# Mutating a minibinder against a Terribacillus DUF3885 protein

The target is a DUF3885 domain-containing protein from Terribacillus, possibly represented here by a single domain.

Target sequence: MHFSITQLDLFDSDSTIYFQAPASHRLRIATSHFEDHSNLPILRDFVHSIFSVNTHISMTGFIGYYIGSKRIWDRQYLKNSIKLSNWTETYVHDEEGGRYIYMTVKNITTENVNALCKQTAQGRKCSSLMFYTEDRVFQISADVFDLVMTDERQLSNLCTKFYPWIDTYYPNIKTM

Starting binder, 63 residues: EIVIDVTDDDGNVYRFTFPEIYVDDDGDIEYDKDYETTAPGANSRKVRKLLFRALIEVAKELS

Structure prediction before any mutation:
Amino acid sequence: MHFSITQLDLFDSDSTIYFQAPASHRLRIATSHFEDHSNLPILRDFVHSIFSVNTHISMTGFIGYYIGSKRIWDRQYLKNSIKLSNWTETYVHDEEGGRYIYMTVKNITTENVNALCKQTAQGRKCSSLMFYTEDRVFQISADVFDLVMTDERQLSNLCTKFYPWIDTYYPNIKTM
Amino acid sequence: EIVIDVTDDDGNVYRFTFPEIYVDDDGDIEYDKDYETTAPGANSRKVRKLLFRALIEVAKELS
């Protein structure tokens, strides 16, 4: 059985990308490590290990909510980090007649990803931001950074490199 | 400053503090500065939905 990130449902309300992936294809790092400013170089190294400079990165992120004739924008957290000039919107229905609004932007830089990780770790929270290429998805949430990769060997190399920071709460991440 | 409390189905209360909220020219609700929250579970999509529904009611009073 071969896992690929094309099997992920980025809009799944019940299961994040981490829980959709087999243990050998995923890793998680707690955001709380990076409240300490001395750890920010490690966060940067992590982001650049996932996305090399000039990598073509797409971003899908939560930006609002729509119900009835009213729309609320929750997009201020992106304003200073990403230029929003050519984006598409996706509306995902909730159980009660509202819709979550997601946007997708292409050509995100690795620097953009790092800036958003830093903001999230140091005070600004967002509910869902996903950065992806053809073979990996990196998700920022309030409490964790999640990475899912098609290539098990590359994932394993990252686990080794960032071993002290890897969350081991769920089995099969750090065994042994 | 605008303080919004929302309560989930289990009775947990989540507090959100917005420096300001406004309605833009299109009738959409916006804010310029990040809000603060004091509860651990406030970042869930379900809790945020409760917040957004409450914000819609507050916005009726702003217009």
């Amino acid at each position: 059985m071969h896992f690929s990130i094309t099997q992920l449902d980025l809009f799944d309300s019940d299961s994040t990308i981490y829980f959709q992936a087999p243990a050998s294809h995923r890793l998680r790092i707690a955001t709380s490590h990076f409240e300490d400013h001395s750890n920010l170089p490690i966060l940067r190294d992590f982001v650049h290990s996932i996305f090399s400079v000039n990598t073509h990165i797409s971003m899908t992120g939560f930006i609002g909510y729509y119900i009835g004739s009213k729309r609320i924008w929750d997009r201020q957290y992106l304003k200073n980090s990403i230029k929003l000039s050519n984006w598409t919107e996706t509306y995902v229905h909730d159980e009660e007649g509202g819709r979550y609004i997601y946007m997708t932007v292409k050509n995100i830089t690795t620097e953009n990803v790092n800036a958003l990780c830093k903001q999230t770790a140091q005070g600004r929270k967002c509910s869902s931001l996903m950065f992806y290429t053809e073979d990996r998805v990196f998700q920022i949430s309030a409490d964790v950074f999640d990475l899912v990769m098609t290539d098990e060997r590359q994932l394993s190399n990252l686990c080794t490199k960032f071993y002290p920071w890897i969350d081991t709460y769920y089995p099969n991440i750090k065994t042994m | 400053e605008i303080v919004i409390d929302v309560t989930d189905d289990d009775g947990n209360v989540y507090r959100f503090t917005f420096p300001e909220i406004y309605v833009d020219d299109d009738g959409d609700i916006e804010y310029d500065k990040d809000y603060e929250t004091t509860a651990p579970g406030a970042n869930s999509r379900k809790v945020r939905k409760l917040l957004f529904r409450a914000l819609i009611e507050v916005a009726k009073e702003l217009s």

The site centers on a target strand running from Lys70 to Trp73. Beside it, Phe62, Tyr65 and Ile72 form a hydrophobic patch, with acidic Asp74, Asp94 and Glu96 nearby. The binder pairs its fourth strand with the target strand and lays its helix across the patch.

All structures are computed, and each change in binding is a model's prediction about the interface, not a measurement. Each mutant is built from and compared with the working design, the best so far.

## Asp32Thr

Asp32Thr ranks level with the starting design. This binder loop residue hydrogen bonds to target Gln76 through its backbone, which threonine can do as readily as aspartate. Asp32 stays.

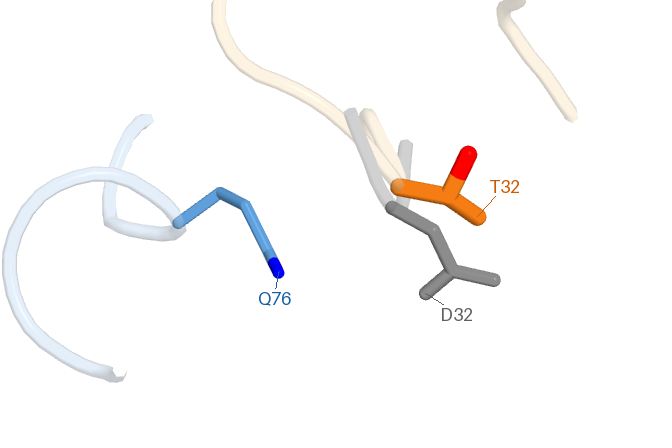
Asp32Thr beside target Gln76, with the old side chain gray, the new one orange and target residues blue. Throughout, dashed lines are the polar contacts of just the one model drawn; the text follows the consensus of the predictions, so the two can differ.

## Glu30Gln + Asn43Asp

Glu30Gln + Asn43Asp ranks lower and is dropped. Binder Glu30, on the fourth strand, normally lies against target Trp73 and forms a salt bridge with Arg75, while binder loop residue Asn43 touches target Ala142. The mutant cannot be placed reliably. Losing the salt bridge may matter, but so may the new loop charge.

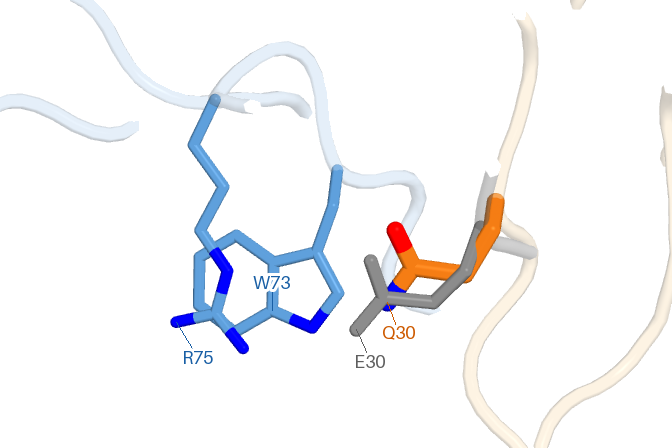
Glu30Gln with target Trp73 and Arg75.

## Arg53Lys

Arg53Lys is expected to make little difference. On the binder helix, lysine keeps the salt bridge to target Glu96 but loses the hydrogen bond to its backbone, and binder Arg45 gains contact with target Phe62. A positive charge may be enough here. Arg53 remains.

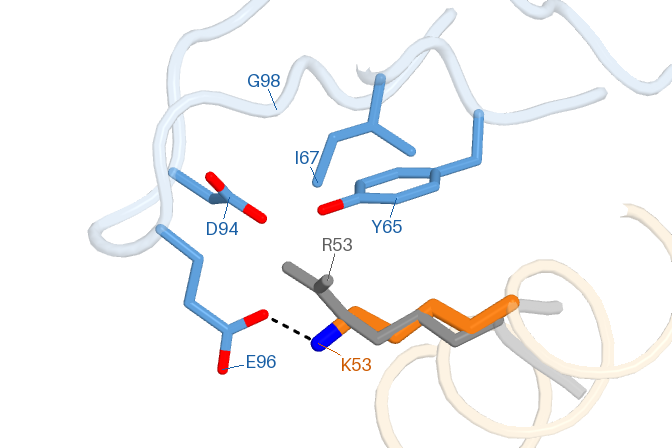
Arg53Lys among target Tyr65, Ile67, Asp94 and Glu96.

## Phe52Arg

Phe52Arg is expected to hurt and is not kept. The phenylalanine reaches from the binder helix to target Phe62, Tyr65, Ile72 and Asp74. With arginine, no dependable binding arrangement emerges, plausibly because a charged group is costly to bury in this largely hydrophobic patch.

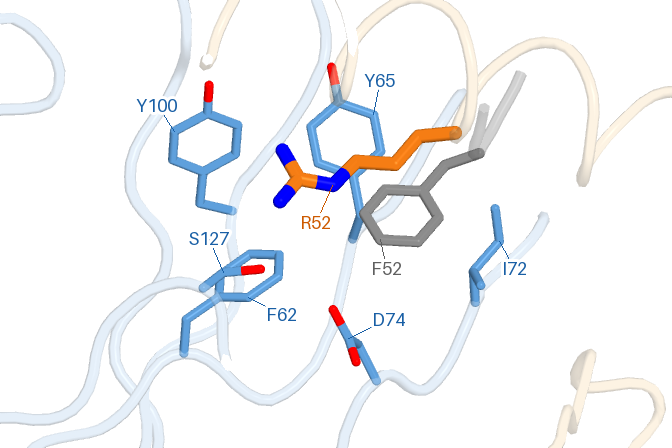
Phe52Arg facing target Phe62, Tyr65, Ile72 and Asp74.

## Ile56Asp

Ile56Asp ranks higher and becomes the working design. Isoleucine at this helix position rests against target Lys70 and Ile72; aspartate instead touches Ile67 and forms a salt bridge with Lys70. Pairing with the lysine's charge probably suits this edge of the patch better than hydrophobic contact. Binder Asp28 also trades its contacts with target Trp73 for a hydrogen bond to the Arg71 backbone.

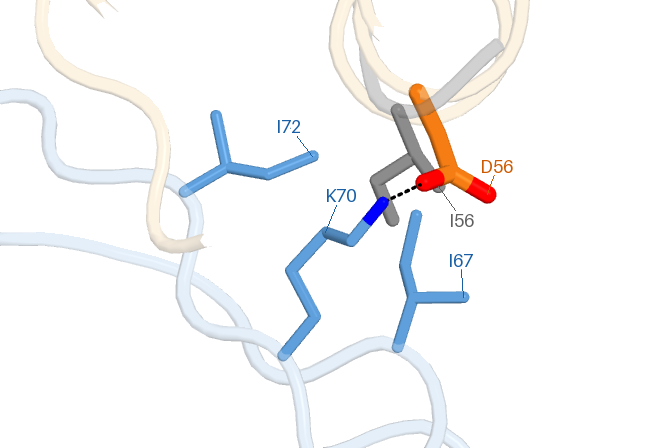
Ile56Asp with target Ile67, Lys70 and Ile72.

## Phe52Tyr

Phe52Tyr leaves the ranking about where it is. The ring still meets target Phe62, Tyr65 and Ile72, and its hydroxyl adds a hydrogen bond to Asp74. Binder Lys49 gains a hydrogen bond to target Tyr100, while binder Arg53 loses one to target Tyr65, so the changes may offset each other. Phe52 stays.

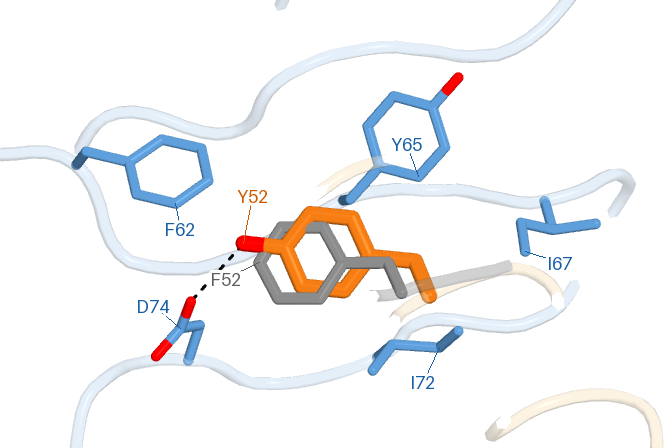
Phe52Tyr among target Phe62, Tyr65, Ile72 and Asp74.

## Arg45Val + Asp56Asn

Arg45Val + Asp56Asn ranks lower and is set aside. Arg45, early in the binder helix, hydrogen bonds to target Ser13 and Tyr102 and lies against Tyr100. Valine lacks that reach and polarity, and asparagine lacks the charge that pairs binder Asp56 with target Lys70. The mutant's placement is uncertain, and either loss could be responsible.

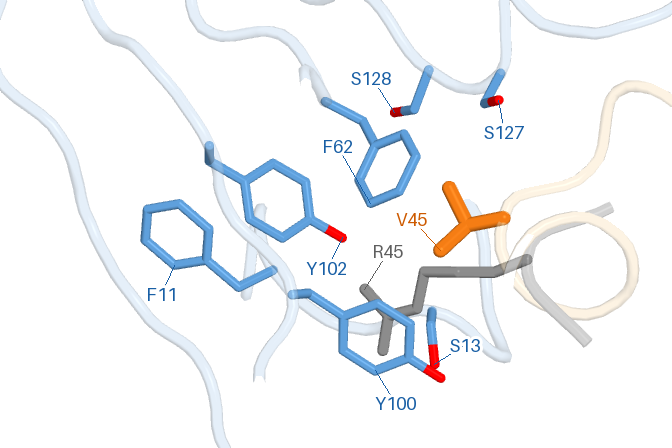
Arg45Val near target Phe11, Ser13, Tyr100 and Tyr102.

## Lys33Glu + Arg45Ala

Together, Lys33Glu + Arg45Ala are expected to hurt. Binder loop residue Lys33 touches target Gln76 and Tyr77 but sits near positively charged Arg124; glutamate replaces those contacts with a salt bridge to Arg124. Binder Ala45, however, only grazes target Ser13 and loses Tyr100 and Tyr102. That loss probably outweighs any benefit of the new pair. Neither mutation is kept.

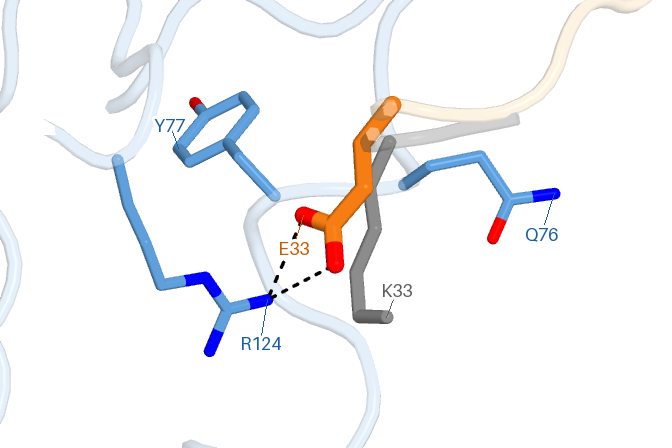
Lys33Glu with target Gln76, Tyr77 and Arg124.

## Lys33Ala + Phe52Tyr

Lys33Ala + Phe52Tyr ranks on a par with the working design, which stands. Alanine removes the like charge near target Arg124 but retains only a faint contact with Gln76. Binder Tyr52 again hydrogen bonds to target Asp74, as does binder Tyr35, and binder Tyr31 picks up target Gln76. These added contacts bring no clear predicted gain.

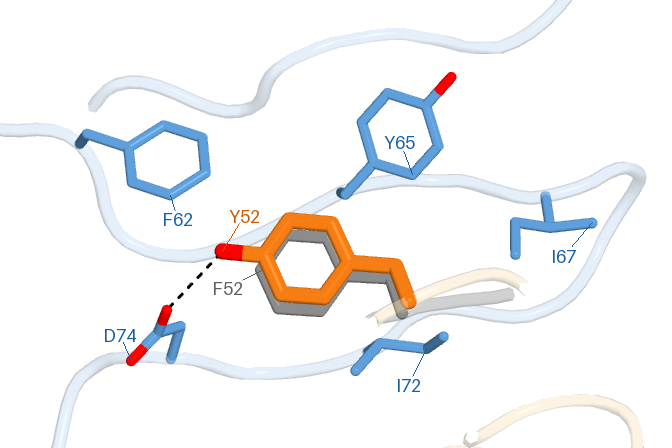
Phe52Tyr, made alongside Lys33Ala, with target Phe62, Tyr65, Ile72 and Asp74.

## Ile29Leu

Ile29Leu ranks lower, so isoleucine stays. Either residue on the binder strand makes backbone hydrogen bonds with target Arg71 and Trp73 and touches Ile72, but leucine loses contact with Lys70. Nearby, binder Glu30 and Lys33 let go of target Gln76, although binder Tyr31 reaches it and binder Asp32 pairs with target Lys79. The β-branched isoleucine, well suited to strands, may hold this segment in better position.

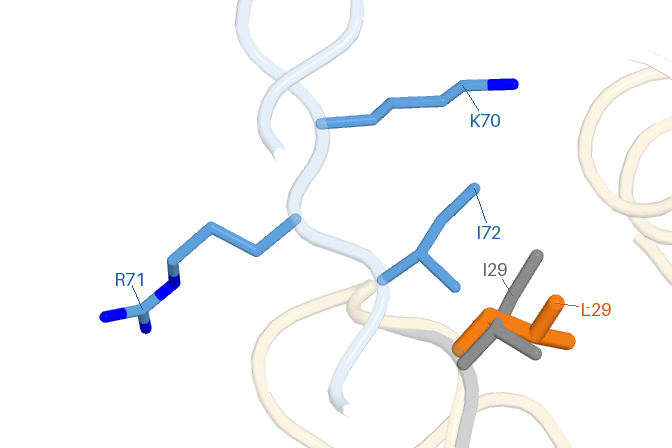
Ile29Leu against target Lys70, Arg71 and Ile72.

## Lys33Ala + Asn43Gly

Lys33Ala + Asn43Gly is expected to help, and both loop mutations enter the working design. Alanine keeps contact with target Gln76 and Tyr77 without placing a positive charge near Arg124. Glycine gives up a marginal contact with target Ala142, and binder Tyr31 loses its hydrogen bond to target Asp74. Less repulsion and a freer loop may both contribute, though Lys33Ala brings no gain in its earlier pairing with Phe52Tyr.

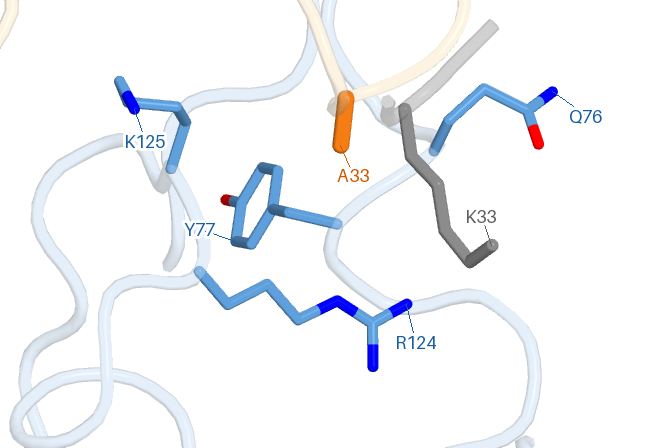
Lys33Ala with target Gln76, Tyr77, Arg124 and Lys125.

## Phe16Tyr + Phe52Tyr

Phe16Tyr + Phe52Tyr ranks far higher, and both mutations carry forward. Position 16, on the binder's second strand, has no persistent target contact before or after. Tyr52 keeps the ring's packing and adds the hydrogen bond to target Asp74. In the binder loop, Tyr31 regains its bond to Asp74, Asp32 pairs with target Lys79, and Ala33 trades target Tyr77 for Lys125. Since Phe52Tyr is neutral in earlier backgrounds, the gain may depend on Tyr16 or the altered loops; the contacts do not settle which.

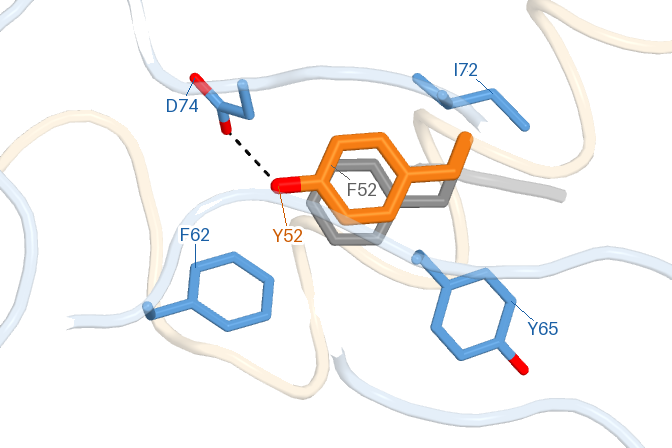
Phe52Tyr, made alongside Phe16Tyr, with target Phe62, Tyr65, Ile72 and Asp74.

## Arg45Ala + Tyr52Phe

With Arg45Ala + Tyr52Phe, the binder ranks lower, and neither is adopted. Alanine still touches target Ser13 but loses Tyr100 and the hydrogen bonds to Tyr102 and the Phe11 backbone. Phenylalanine stays on the hydrophobic patch but no longer engages target Asp74. Both helix positions lose polar contacts, so the cost cannot be assigned to just one.

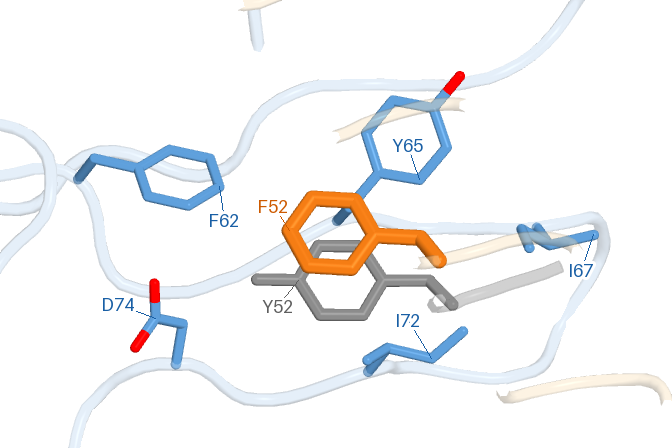
Tyr52Phe among target Phe62, Tyr65, Ile72 and Asp74.

## Tyr52Leu + Asp56Leu

Tyr52Leu + Asp56Leu is expected to hurt greatly and is discarded. Binder Leu52 still covers the patch and adds target Gly64, but cannot hydrogen bond to Asp74. Binder Leu56 touches target Ile72 in place of Ile67 and loses the Lys70 salt bridge. Hydrophobic contact alone seems a poor substitute for the aromatic ring and polar pairings on this helix face.

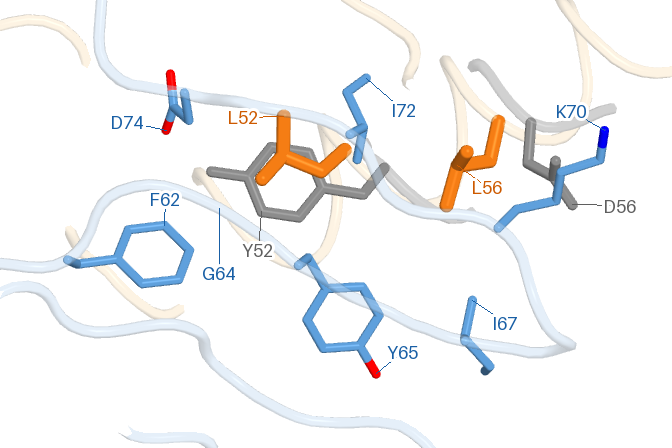
Tyr52Leu + Asp56Leu with target Phe62, Tyr65, Lys70, Ile72 and Asp74.

## Tyr31Asn

Tyr31Asn ranks far lower, so tyrosine remains. This binder loop residue lies against target Asp74 and hydrogen bonds to it, whereas asparagine makes only a backbone hydrogen bond to target Gln76. Binder Tyr35 takes over at Asp74, but binder Glu30 loses packing against target Arg75 and its contacts with Gln76. The large ring may therefore also brace the neighboring strand.

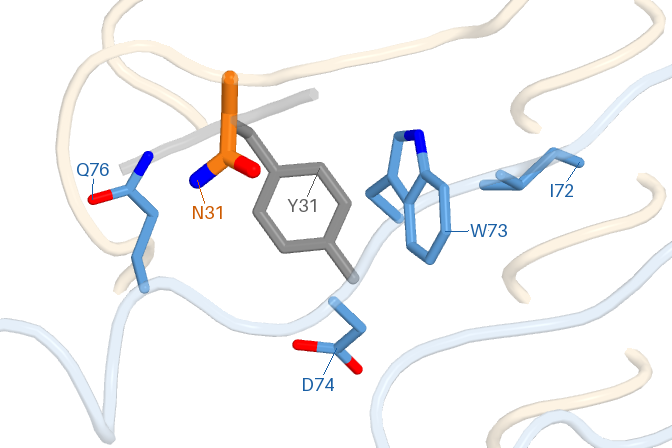
Tyr31Asn near target Ile72, Trp73, Asp74 and Gln76.

## Lys49Ile + Arg53Gly

Lys49Ile + Arg53Gly is expected to hurt badly and is not retained. Isoleucine keeps contact with target Tyr65 but loses Tyr100 and the salt bridges to Asp94 and Glu96. Glycine only brushes target Ile67, giving up the bonds to Tyr65 and Glu96. The acidic pair is left without these partners, a likely cost, and glycine may also destabilize the binder helix.

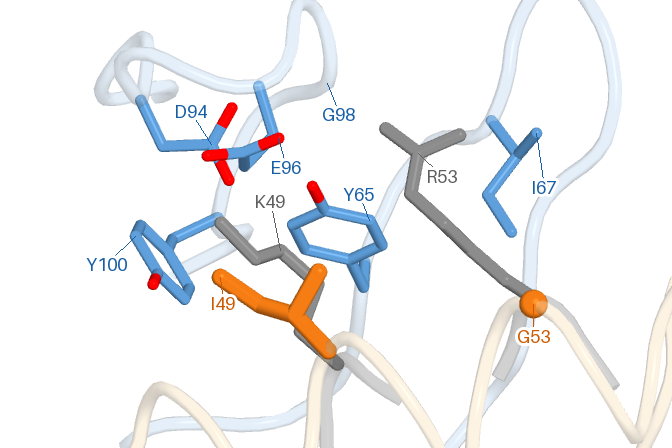
Lys49Ile + Arg53Gly with target Tyr65, Ile67, Asp94, Glu96 and Tyr100.

## Ile29Leu + Asp32Ser

Ile29Leu + Asp32Ser ranks much lower and is dropped. Leucine preserves the strand pairing and contact with target Ile72, but serine loses the salt bridge to target Lys79. Binder Glu30 and Ala33 also lose packing against target Gln76. Ile29Leu ranks lower by itself in an earlier background, and the missing charge may add to that.

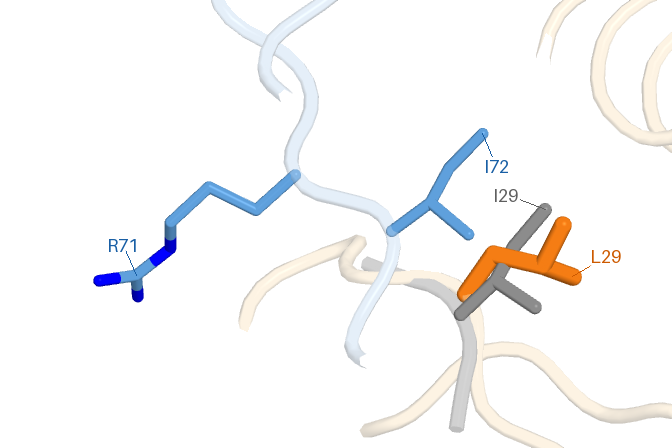
Ile29Leu, made alongside Asp32Ser, with target Arg71 and Ile72.

## The final design and what the target favors

The best design carries Phe16Tyr + Lys33Ala + Asn43Gly + Phe52Tyr + Ile56Asp and ranks far higher than the start, with a confidently predicted interface.

Final sequence: EIVIDVTDDDGNVYRYTFPEIYVDDDGDIEYDADYETTAPGAGSRKVRKLLYRALDEVAKELS

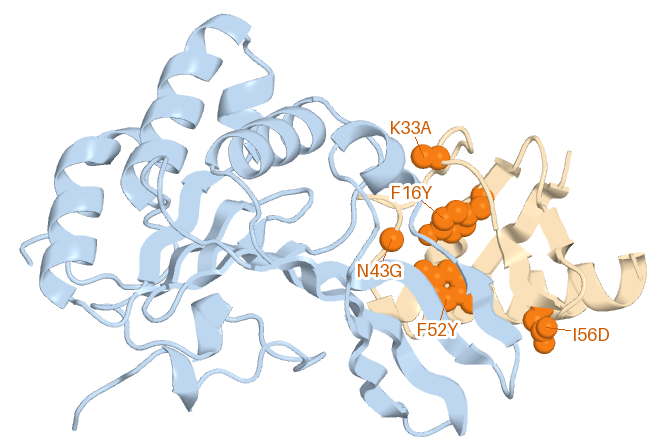
The final complex, with the target pale blue, the binder pale orange and side chains that differ from the start as orange spheres.

The predictions favor a binder strand paired with target Arg71 and Trp73, with isoleucine at binder position 29. Around it, acidic binder residues 28, 30 and 32 meet target Arg71, Arg75 and Lys79, although threonine is tolerated at 32 in the starting design. Binder position 31 favors tyrosine against target Asp74.

On the binder helix, the predictions favor an aromatic ring at 52 over target Phe62, Tyr65 and Ile72, surrounded by polar partners. These are aspartate at 56 for target Lys70, positive side chains at 49 and 53 for target Asp94 and Glu96, and arginine at 45 reaching target Tyr100 and Tyr102. Binder Arg48 pairs with target Asp74 but is untested. Binder Ala33 with Gly43, and Tyr16 with Tyr52, are favored as pairs, without clear individual credit.

The predictions argue against leucine at binder position 29, asparagine at 31 and arginine at 52. They also disfavor every tested combination that shortens Arg45 or removes the charge at 30, at 56, or at 49 and 53 together.